# Side-chain substitutions in a minibinder against RidA

The target is the enamine deaminase RidA from Pseudomonadota.

Target sequence: MSDIHYQAVLPEGWQRPRGFSHGVVAQGSKLLRIAGQIGSKPDAHGVEAGLDFGQQWERALGNVVAVVRAAGGSASHLVALRVYVTRMDDFREHGAAIGAAWSTHLGKHFPAMTLVQVAGLLDAHATVEIEAEAVLA

Starting minibinder sequence: DEDDPKYLVIVIVIKNGKKTIYKYPVWDEEDANFAVPLSFFKKLGDGVYVWEEKNVKTYLYIIPLN

Folding the sequences together gives this model.
Amino acid sequence: MSDIHYQAVLPEGWQRPRGFSHGVVAQGSKLLRIAGQIGSKPDAHGVEAGLDFGQQWERALGNVVAVVRAAGGSASHLVALRVYVTRMDDFREHGAAIGAAWSTHLGKHFPAMTLVQVAGLLDAHATVEIEAEAVLA
Amino acid sequence: DEDDPKYLVIVIVIKNGKKTIYKYPVWDEEDANFAVPLSFFKKLGDGVYVWEEKNVKTYLYIIPLN
Repeated sequence: MSDIHYQAVLPEGWQRPRGFSHGVVAQGSKLLRIAGQIGSKPDAHGVEAGLDFGQQWERALGNVVAVVRAAGGSASHLVALRVYVTRMDDFREHGAAIGAAWSTHLGKHFPAMTLVQVAGLLDAHATVEIEAEAVLA
Repeated sequence: DEDDPKYLVIVIVIKNGKKTIYKYPVWDEEDANFAVPLSFFKKLGDGVYVWEEKNVKTYLYIIPLN
């Protein structure tokens, strides 16, 4: 249940994007910036060795939502995600795990999103990191 | 209503003889796999797809809900 105005934006003639919005207009009184979240347990200092990409994705996405909730919001307040992976093939090969985690944490909510491969992440075992923004009432 | 999902997706991933099963709703058949389009999968039948890569086999089942 949203207490803000939220509108996905699709330019005329563009195809509907898969799993994200090309743009989001949101109207609320507060901007929440969410530091990059990795696949660590809440309050942990790193990702355990051997945790696979799908598991790291689920935790990272869940941690993003946990920060929004701590600020008094919900997943529906998310307007943008920035996803950093160390191997693009991890994303391509884990579509089911990505979809399952999305259904759990975001449901039918599709913020704007960037997905890029980076040379590395600070945590030795991290394969994904998710930065985010939300707009709150 | 229009907020109700239209399909249930069931995915069975087989890697090294181990199965992992994922289930999630979607509102459009083309969203059945979040990472790659359905056109990259081999269609085995109505709503049944397979993708093989290295030692991983993925079965994707798209089940209409209405």

Every structure and every change in binding described here comes from prediction, not from experiment.

1. The first variant changes aspartate 3 to histidine, in a loop near the binder's N-terminus, and is predicted to be damaging. Asp3 forms a salt bridge with the target's Lys108, whereas the histidine cannot be placed with any certainty. A mostly neutral side chain is probably a poorer partner for that positive lysine. The starting design remains the parent.

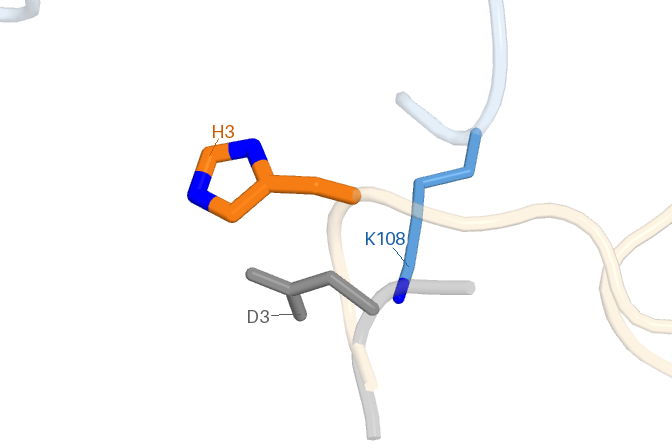
Aspartate 3 to histidine beside the target's Lys108, with the old side chain in gray, the new one in orange and the target in blue. Only one of the repeated predictions is pictured each time, with dashes for its possible hydrogen bonds; only those that persist from model to model count as bonds in the text.

2. Changing phenylalanine 34 to proline, in a binder loop, is predicted to be advantageous. Phe34 lies against the target's Gly99, Trp102 and Phe110. Proline sits instead against Gly95, Ile98 and Gly99 on a target helix, and the binder's Asn33 gains contact with Gly95. Glycines leave the helix backbone exposed, which may suit a compact ring, and proline may also stiffen the loop. This variant becomes the parent.

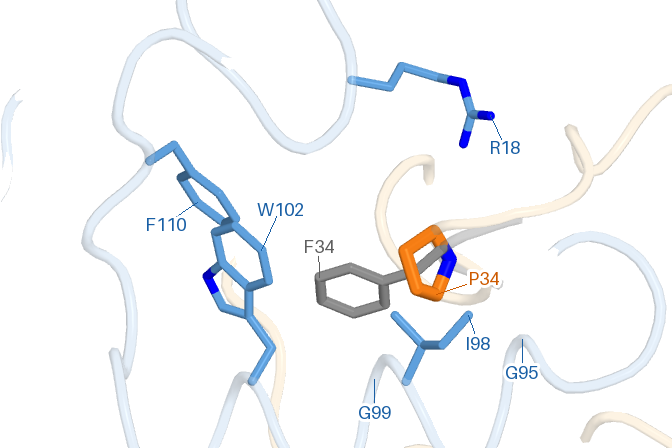
Phenylalanine 34 to proline, with target residues including Gly95, Ile98, Gly99, Trp102 and Phe110.

3. Another loop substitution, phenylalanine 40 to glutamate, is predicted to be strongly advantageous. Phe40 has no lasting contact with the target, but glutamate forms a salt bridge with its Arg92. The binder's Glu53 now pairs with that arginine too, while its Trp51 and Val56 settle against the target's Glu93. A well-placed negative charge seems to draw this side of the binder onto the helix. Glu40 joins Pro34 in the parent.

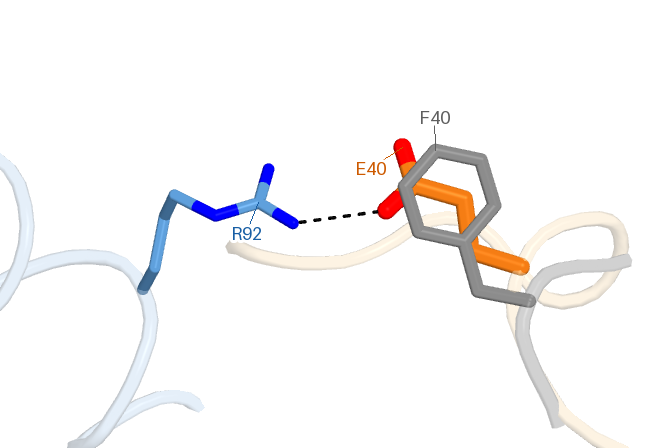
Phenylalanine 40 to glutamate, shown with the target's Arg92.

4. Taking glutamate 40 to alanine is predicted to be damaging. The salt bridge to the target's Arg92 disappears, and alanine finds no stable partner. The binder's Asp31, Val36 and Pro37 also lose their respective contacts with the target's Arg16, Arg92 and Arg18. Since alanine and phenylalanine both fare worse than glutamate, the carboxylate itself appears to matter, beyond any benefit of removing a bulky ring. The parent keeps Glu40.

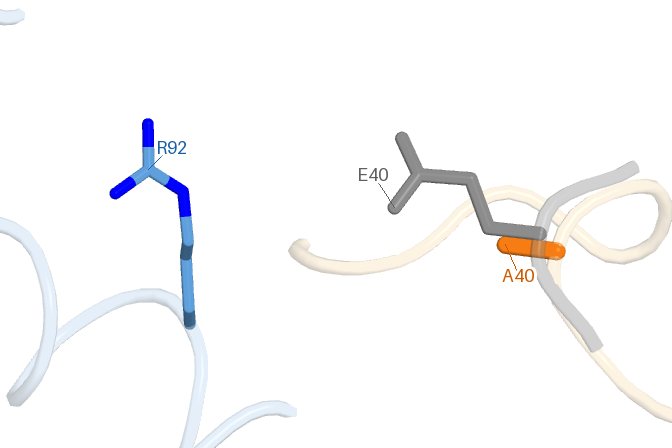
Glutamate 40 to alanine, shown with the target's Arg92.

5. The loop substitution valine 36 to isoleucine is predicted to be tolerated, with little change from the parent. Either side chain rests against the target's Arg92, whose long carbon stem can offer a surface to nonpolar groups. Isoleucine's extra carbon reaches no new partner, which may be why it adds nothing. Val36 stays.

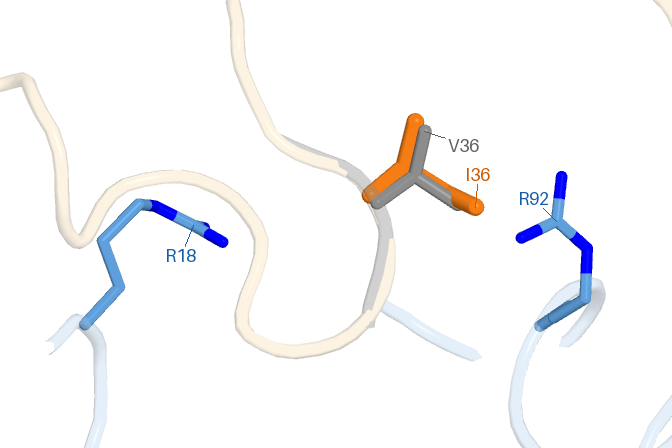
Valine 36 to isoleucine near the target's Arg18 and Arg92.

6. Switching aspartate 28 to isoleucine, also in a loop, is predicted to be neutral. Asp28 both lies against the target's Arg16 and forms a salt bridge with it. Isoleucine keeps the close contact but gives up the charge pairing. That bridge seems to contribute little, perhaps because water competes well for surface charges. The parent is unchanged.

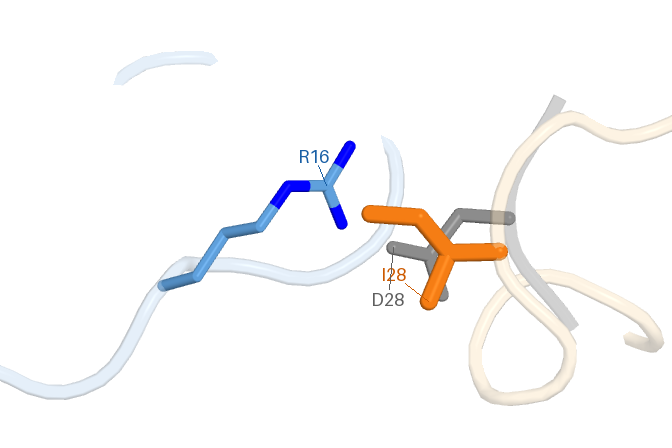
Aspartate 28 to isoleucine beside the target's Arg16.

7. On the binder's second strand, tyrosine 22 to leucine is predicted to be severely damaging. Both residues touch the target's Ala96 and Ala97. Elsewhere, the binder's Pro25 gains a backbone hydrogen bond to the target's Ser103, and its Asp28 loses the salt bridge to Arg16. These shifts do not explain so large a penalty, though a broad, flat ring may cover the small alanines better than a branched chain can. Tyr22 is retained.

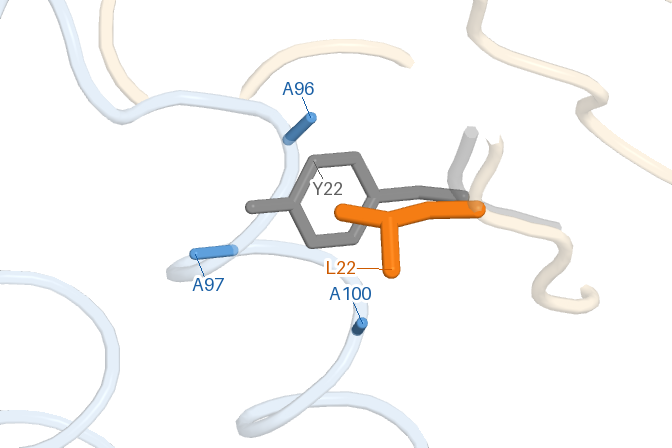
Tyrosine 22 to leucine, with the target's Ala96, Ala97 and Ala100.

8. The variant carrying alanine 35 to tryptophan, in a binder loop, is predicted to be highly damaging. Ala35 nestles against the target's Phe91 and Arg92. Tryptophan keeps Phe91, leaves Arg92 and reaches Gly19, Ile98, Trp102 and Met113. New contacts also form with the target's Ser103 and Arg18, but the binder's Asp28 and Asp31 lose their bridges to Arg16, and its Asn33 leaves Gly95. The large ring probably forces the binder to sit differently, so touching more of the target does not mean fitting it better. Ala35 stays.

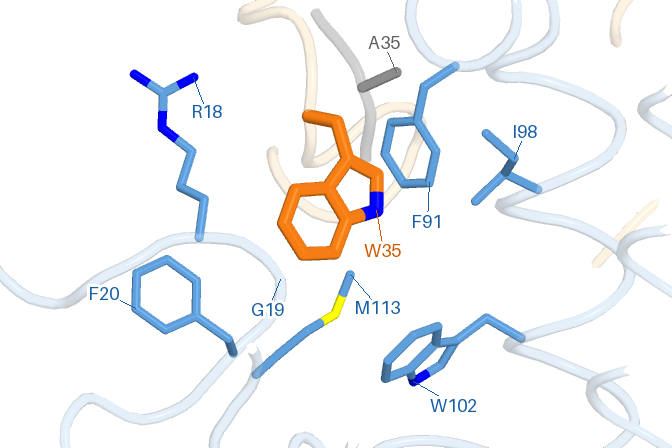
Alanine 35 to tryptophan among target residues including Gly19, Phe91, Ile98, Trp102 and Met113.

9. Lengthening aspartate 28 to glutamate is predicted to be tolerated, without any gain. The charge is the same, yet the longer side chain only grazes the target's Arg16 and no longer forms the salt bridge. As with isoleucine here, the pairing appears dispensable. The parent keeps Asp28.

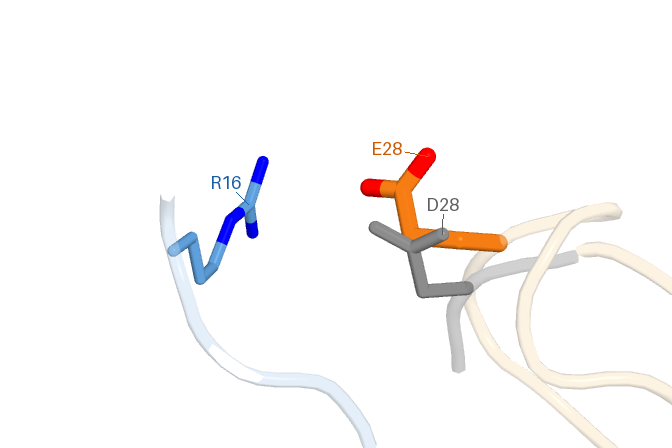
Aspartate 28 to glutamate beside the target's Arg16.

10. Further along the loop, aspartate 31 to leucine is predicted to make little difference. Asp31 forms a salt bridge with the target's Arg16 and a hydrogen bond to the backbone of its Gly19. Leucine trades these for contact with the target's Arg18 and Phe110, and the binder's Asp28 also loses its bridge to Arg16. Nonpolar contact may make up for the lost polar interactions, or those may be worth little in the first place. The substitution is not carried forward.

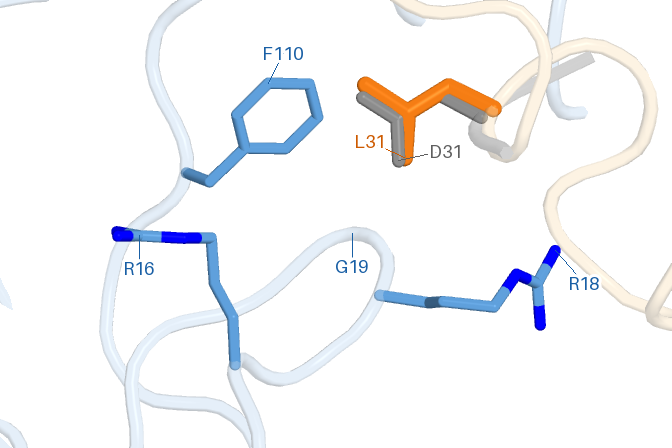
Aspartate 31 to leucine, with the target's Arg16, Arg18, Gly19 and Phe110.

11. Back on the second strand, tyrosine 24 to asparagine is predicted to be very damaging. Tyr24 spreads across Ala96, Gly99 and Ala100 on the target helix, while asparagine reaches only Ala100. These small residues make a shallow, largely nonpolar surface that an aromatic ring can cover. A short polar amide probably leaves much of it bare. Tyr24 remains in the parent.

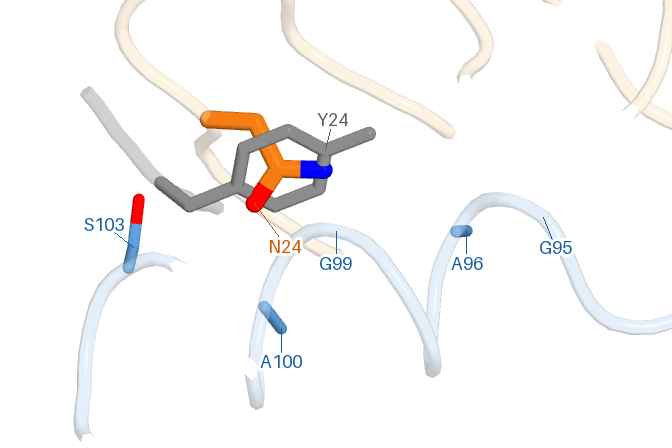
Tyrosine 24 to asparagine, with target residues including Ala96, Gly99 and Ala100.

12. Changing alanine 35 to leucine is predicted to be severely damaging. Leucine keeps alanine's contacts with the target's Phe91 and Arg92 and adds Gly95. However, the binder's Asn33 loses Gly95, its Tyr24 shifts from Ala96 to Ser103, and its Asp28 loses the bridge to Arg16. New links from the binder's Pro25 to Ser103 and from its Glu30 to Arg18 do not compensate. As with tryptophan, added bulk seems to disturb the surrounding interface, and the parent stands.

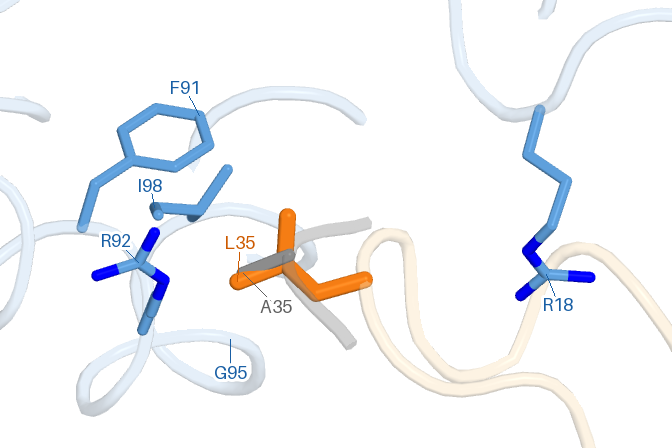
Alanine 35 to leucine, with target residues including Phe91, Arg92 and Gly95.

13. Shortening glutamate 30 to aspartate is predicted to be neutral. In the parent, this loop residue just brushes the target's Arg16 and Arg18, and aspartate keeps only a faint contact with Arg18. A substitution that preserves the charge at such a loosely engaged position presumably has little to disturb. Glu30 stays.

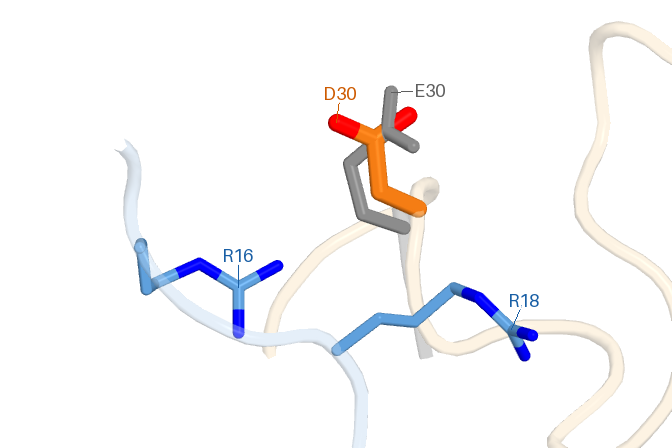
Glutamate 30 to aspartate near the target's Arg16 and Arg18.

14. On the binder's fifth strand, valine 56 to arginine is predicted to be tolerated, leaving the variant level with the parent. Arginine preserves valine's contact with the target's Glu93 and adds a hydrogen bond to that residue's backbone. Meanwhile, the binder's Glu53 loses its bridge to Arg92 and sits near the similarly charged Glu93, and its Pro37 loses contact with Arg18. The gains and losses may cancel. Val56 is kept.

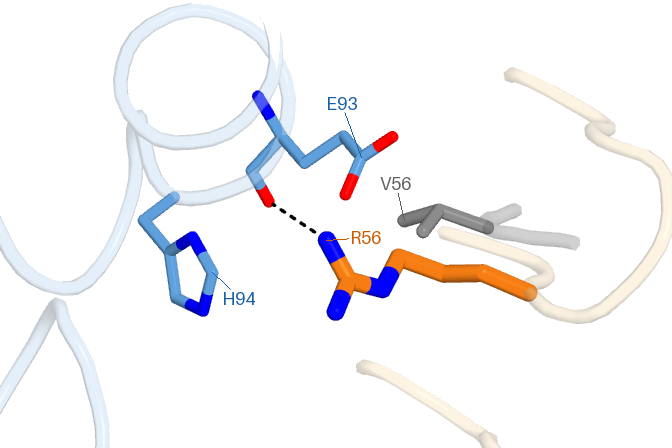
Valine 56 to arginine beside the target's Glu93 and His94.

15. Predicted binding is essentially unchanged by the loop substitution asparagine 33 to aspartate. Both residues make a backbone hydrogen bond to the target's Arg18 and lie against its Gly95. The bond does not need the side-chain amide, and the two residues are nearly the same shape, which probably explains the tolerance. The parent retains Asn33.

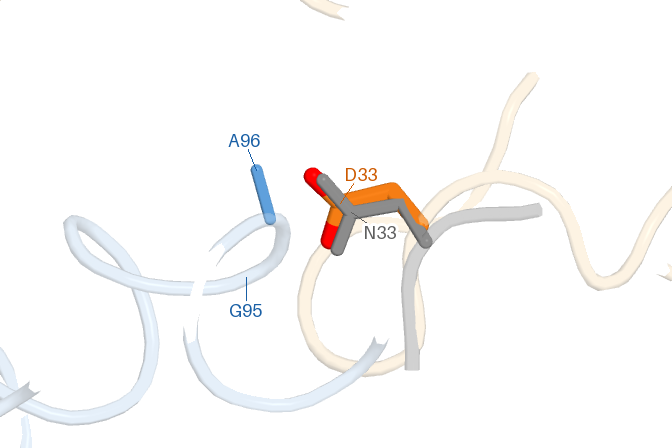
Asparagine 33 to aspartate, with the target's Gly95 and Ala96.

16. The substitution alanine 35 to glutamine is predicted to be strongly damaging. Glutamine touches the target's Phe91, Gly95 and Ile98 but gives up Arg92. The binder's Val36 also loses Arg92, and its Asp28 and Asp31 lose their bridges to Arg16, although its Tyr24 and Pro25 gain contact with Ser103. A flexible polar side chain thus fares much like the large nonpolar ones, pointing to size as the likely problem. The variant is set aside.

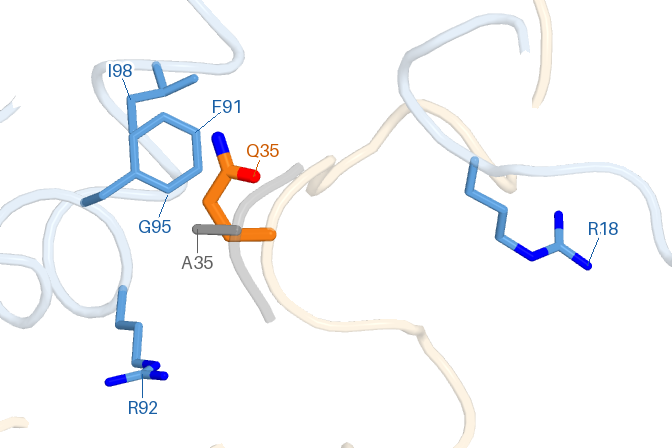
Alanine 35 to glutamine, with target residues including Phe91, Arg92, Gly95 and Ile98.

17. At the same position, alanine 35 to valine is predicted to be damaging. Valine keeps the contacts with the target's Phe91 and Arg92 and adds Gly95, while the binder's neighbouring Val36 loses its hold on Arg92. The penalty is smaller than for leucine, glutamine or tryptophan, consistent with a tight space that suits a methyl group and is already crowded by valine. Ala35 stays in the parent.

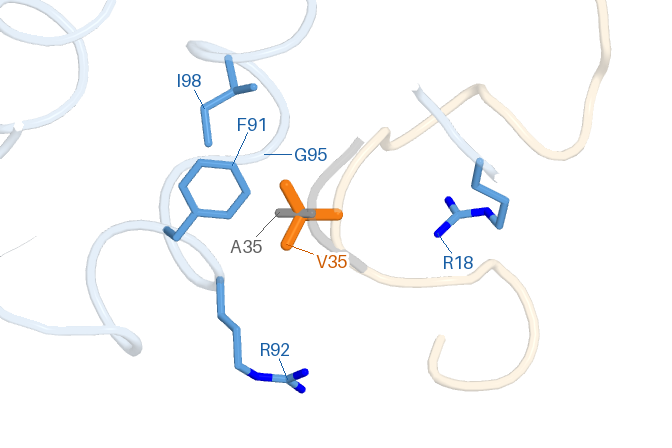
Alanine 35 to valine, with target residues including Phe91, Arg92 and Gly95.

18. On the binder's first strand, valine 11 to alanine is predicted to be advantageous. Val11 presses against the target's Ala96, which alanine hardly reaches. The binder's Asp31 also loses its bridge to Arg16, and its Pro34 loses contact with Gly95. These losses do not account for the improvement. One possibility is that a smaller side chain lets the binder's strands settle more comfortably against the helix. Ala11 is kept.

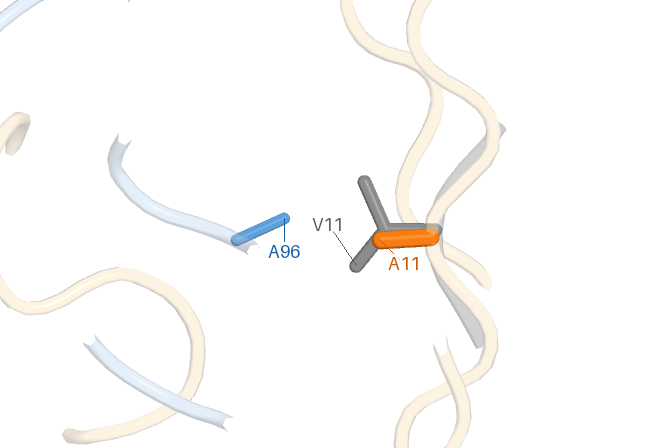
Valine 11 to alanine beside the target's Ala96.

The best design overall combines phenylalanine 34 to proline, phenylalanine 40 to glutamate and valine 11 to alanine, and it is predicted to bind far better than the starting design.

Final minibinder sequence: DEDDPKYLVIAIVIKNGKKTIYKYPVWDEEDANPAVPLSEFKKLGDGVYVWEEKNVKTYLYIIPLN

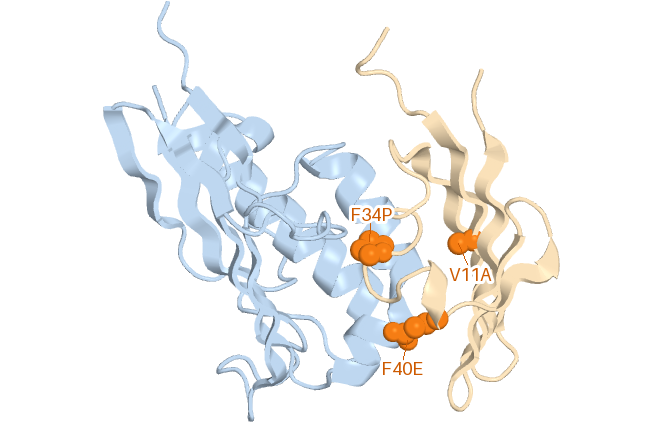
The whole final complex, with the target in pale blue, the binder in pale orange and the side chains that differ from the start as orange spheres.

The predictions favor a binder that fits closely against the target's helical surface from Phe91 to Ala100, much of which is alanine and glycine. The binder's Tyr22 and Tyr24 cover that surface with aromatic rings, and leucine at 22 or asparagine at 24 carries a large predicted cost. Compact residues are preferred around them: proline at 34, alanine at 11 and especially alanine at 35, where every larger side chain tried is predicted to be damaging. Position 40 favors glutamate, whose negative charge pairs with the target's Arg92, and position 3 favors aspartate over histidine opposite the target's Lys108.

Binder positions 28, 30, 31, 33, 36 and 56 accept the substitutions tried with little predicted effect, and the salt bridges to the target's Arg16 appear optional. The predictions argue against removing the tyrosine rings, giving up the acids at 3 and 40, or adding bulk at 35, even when that bulk reaches more of the target.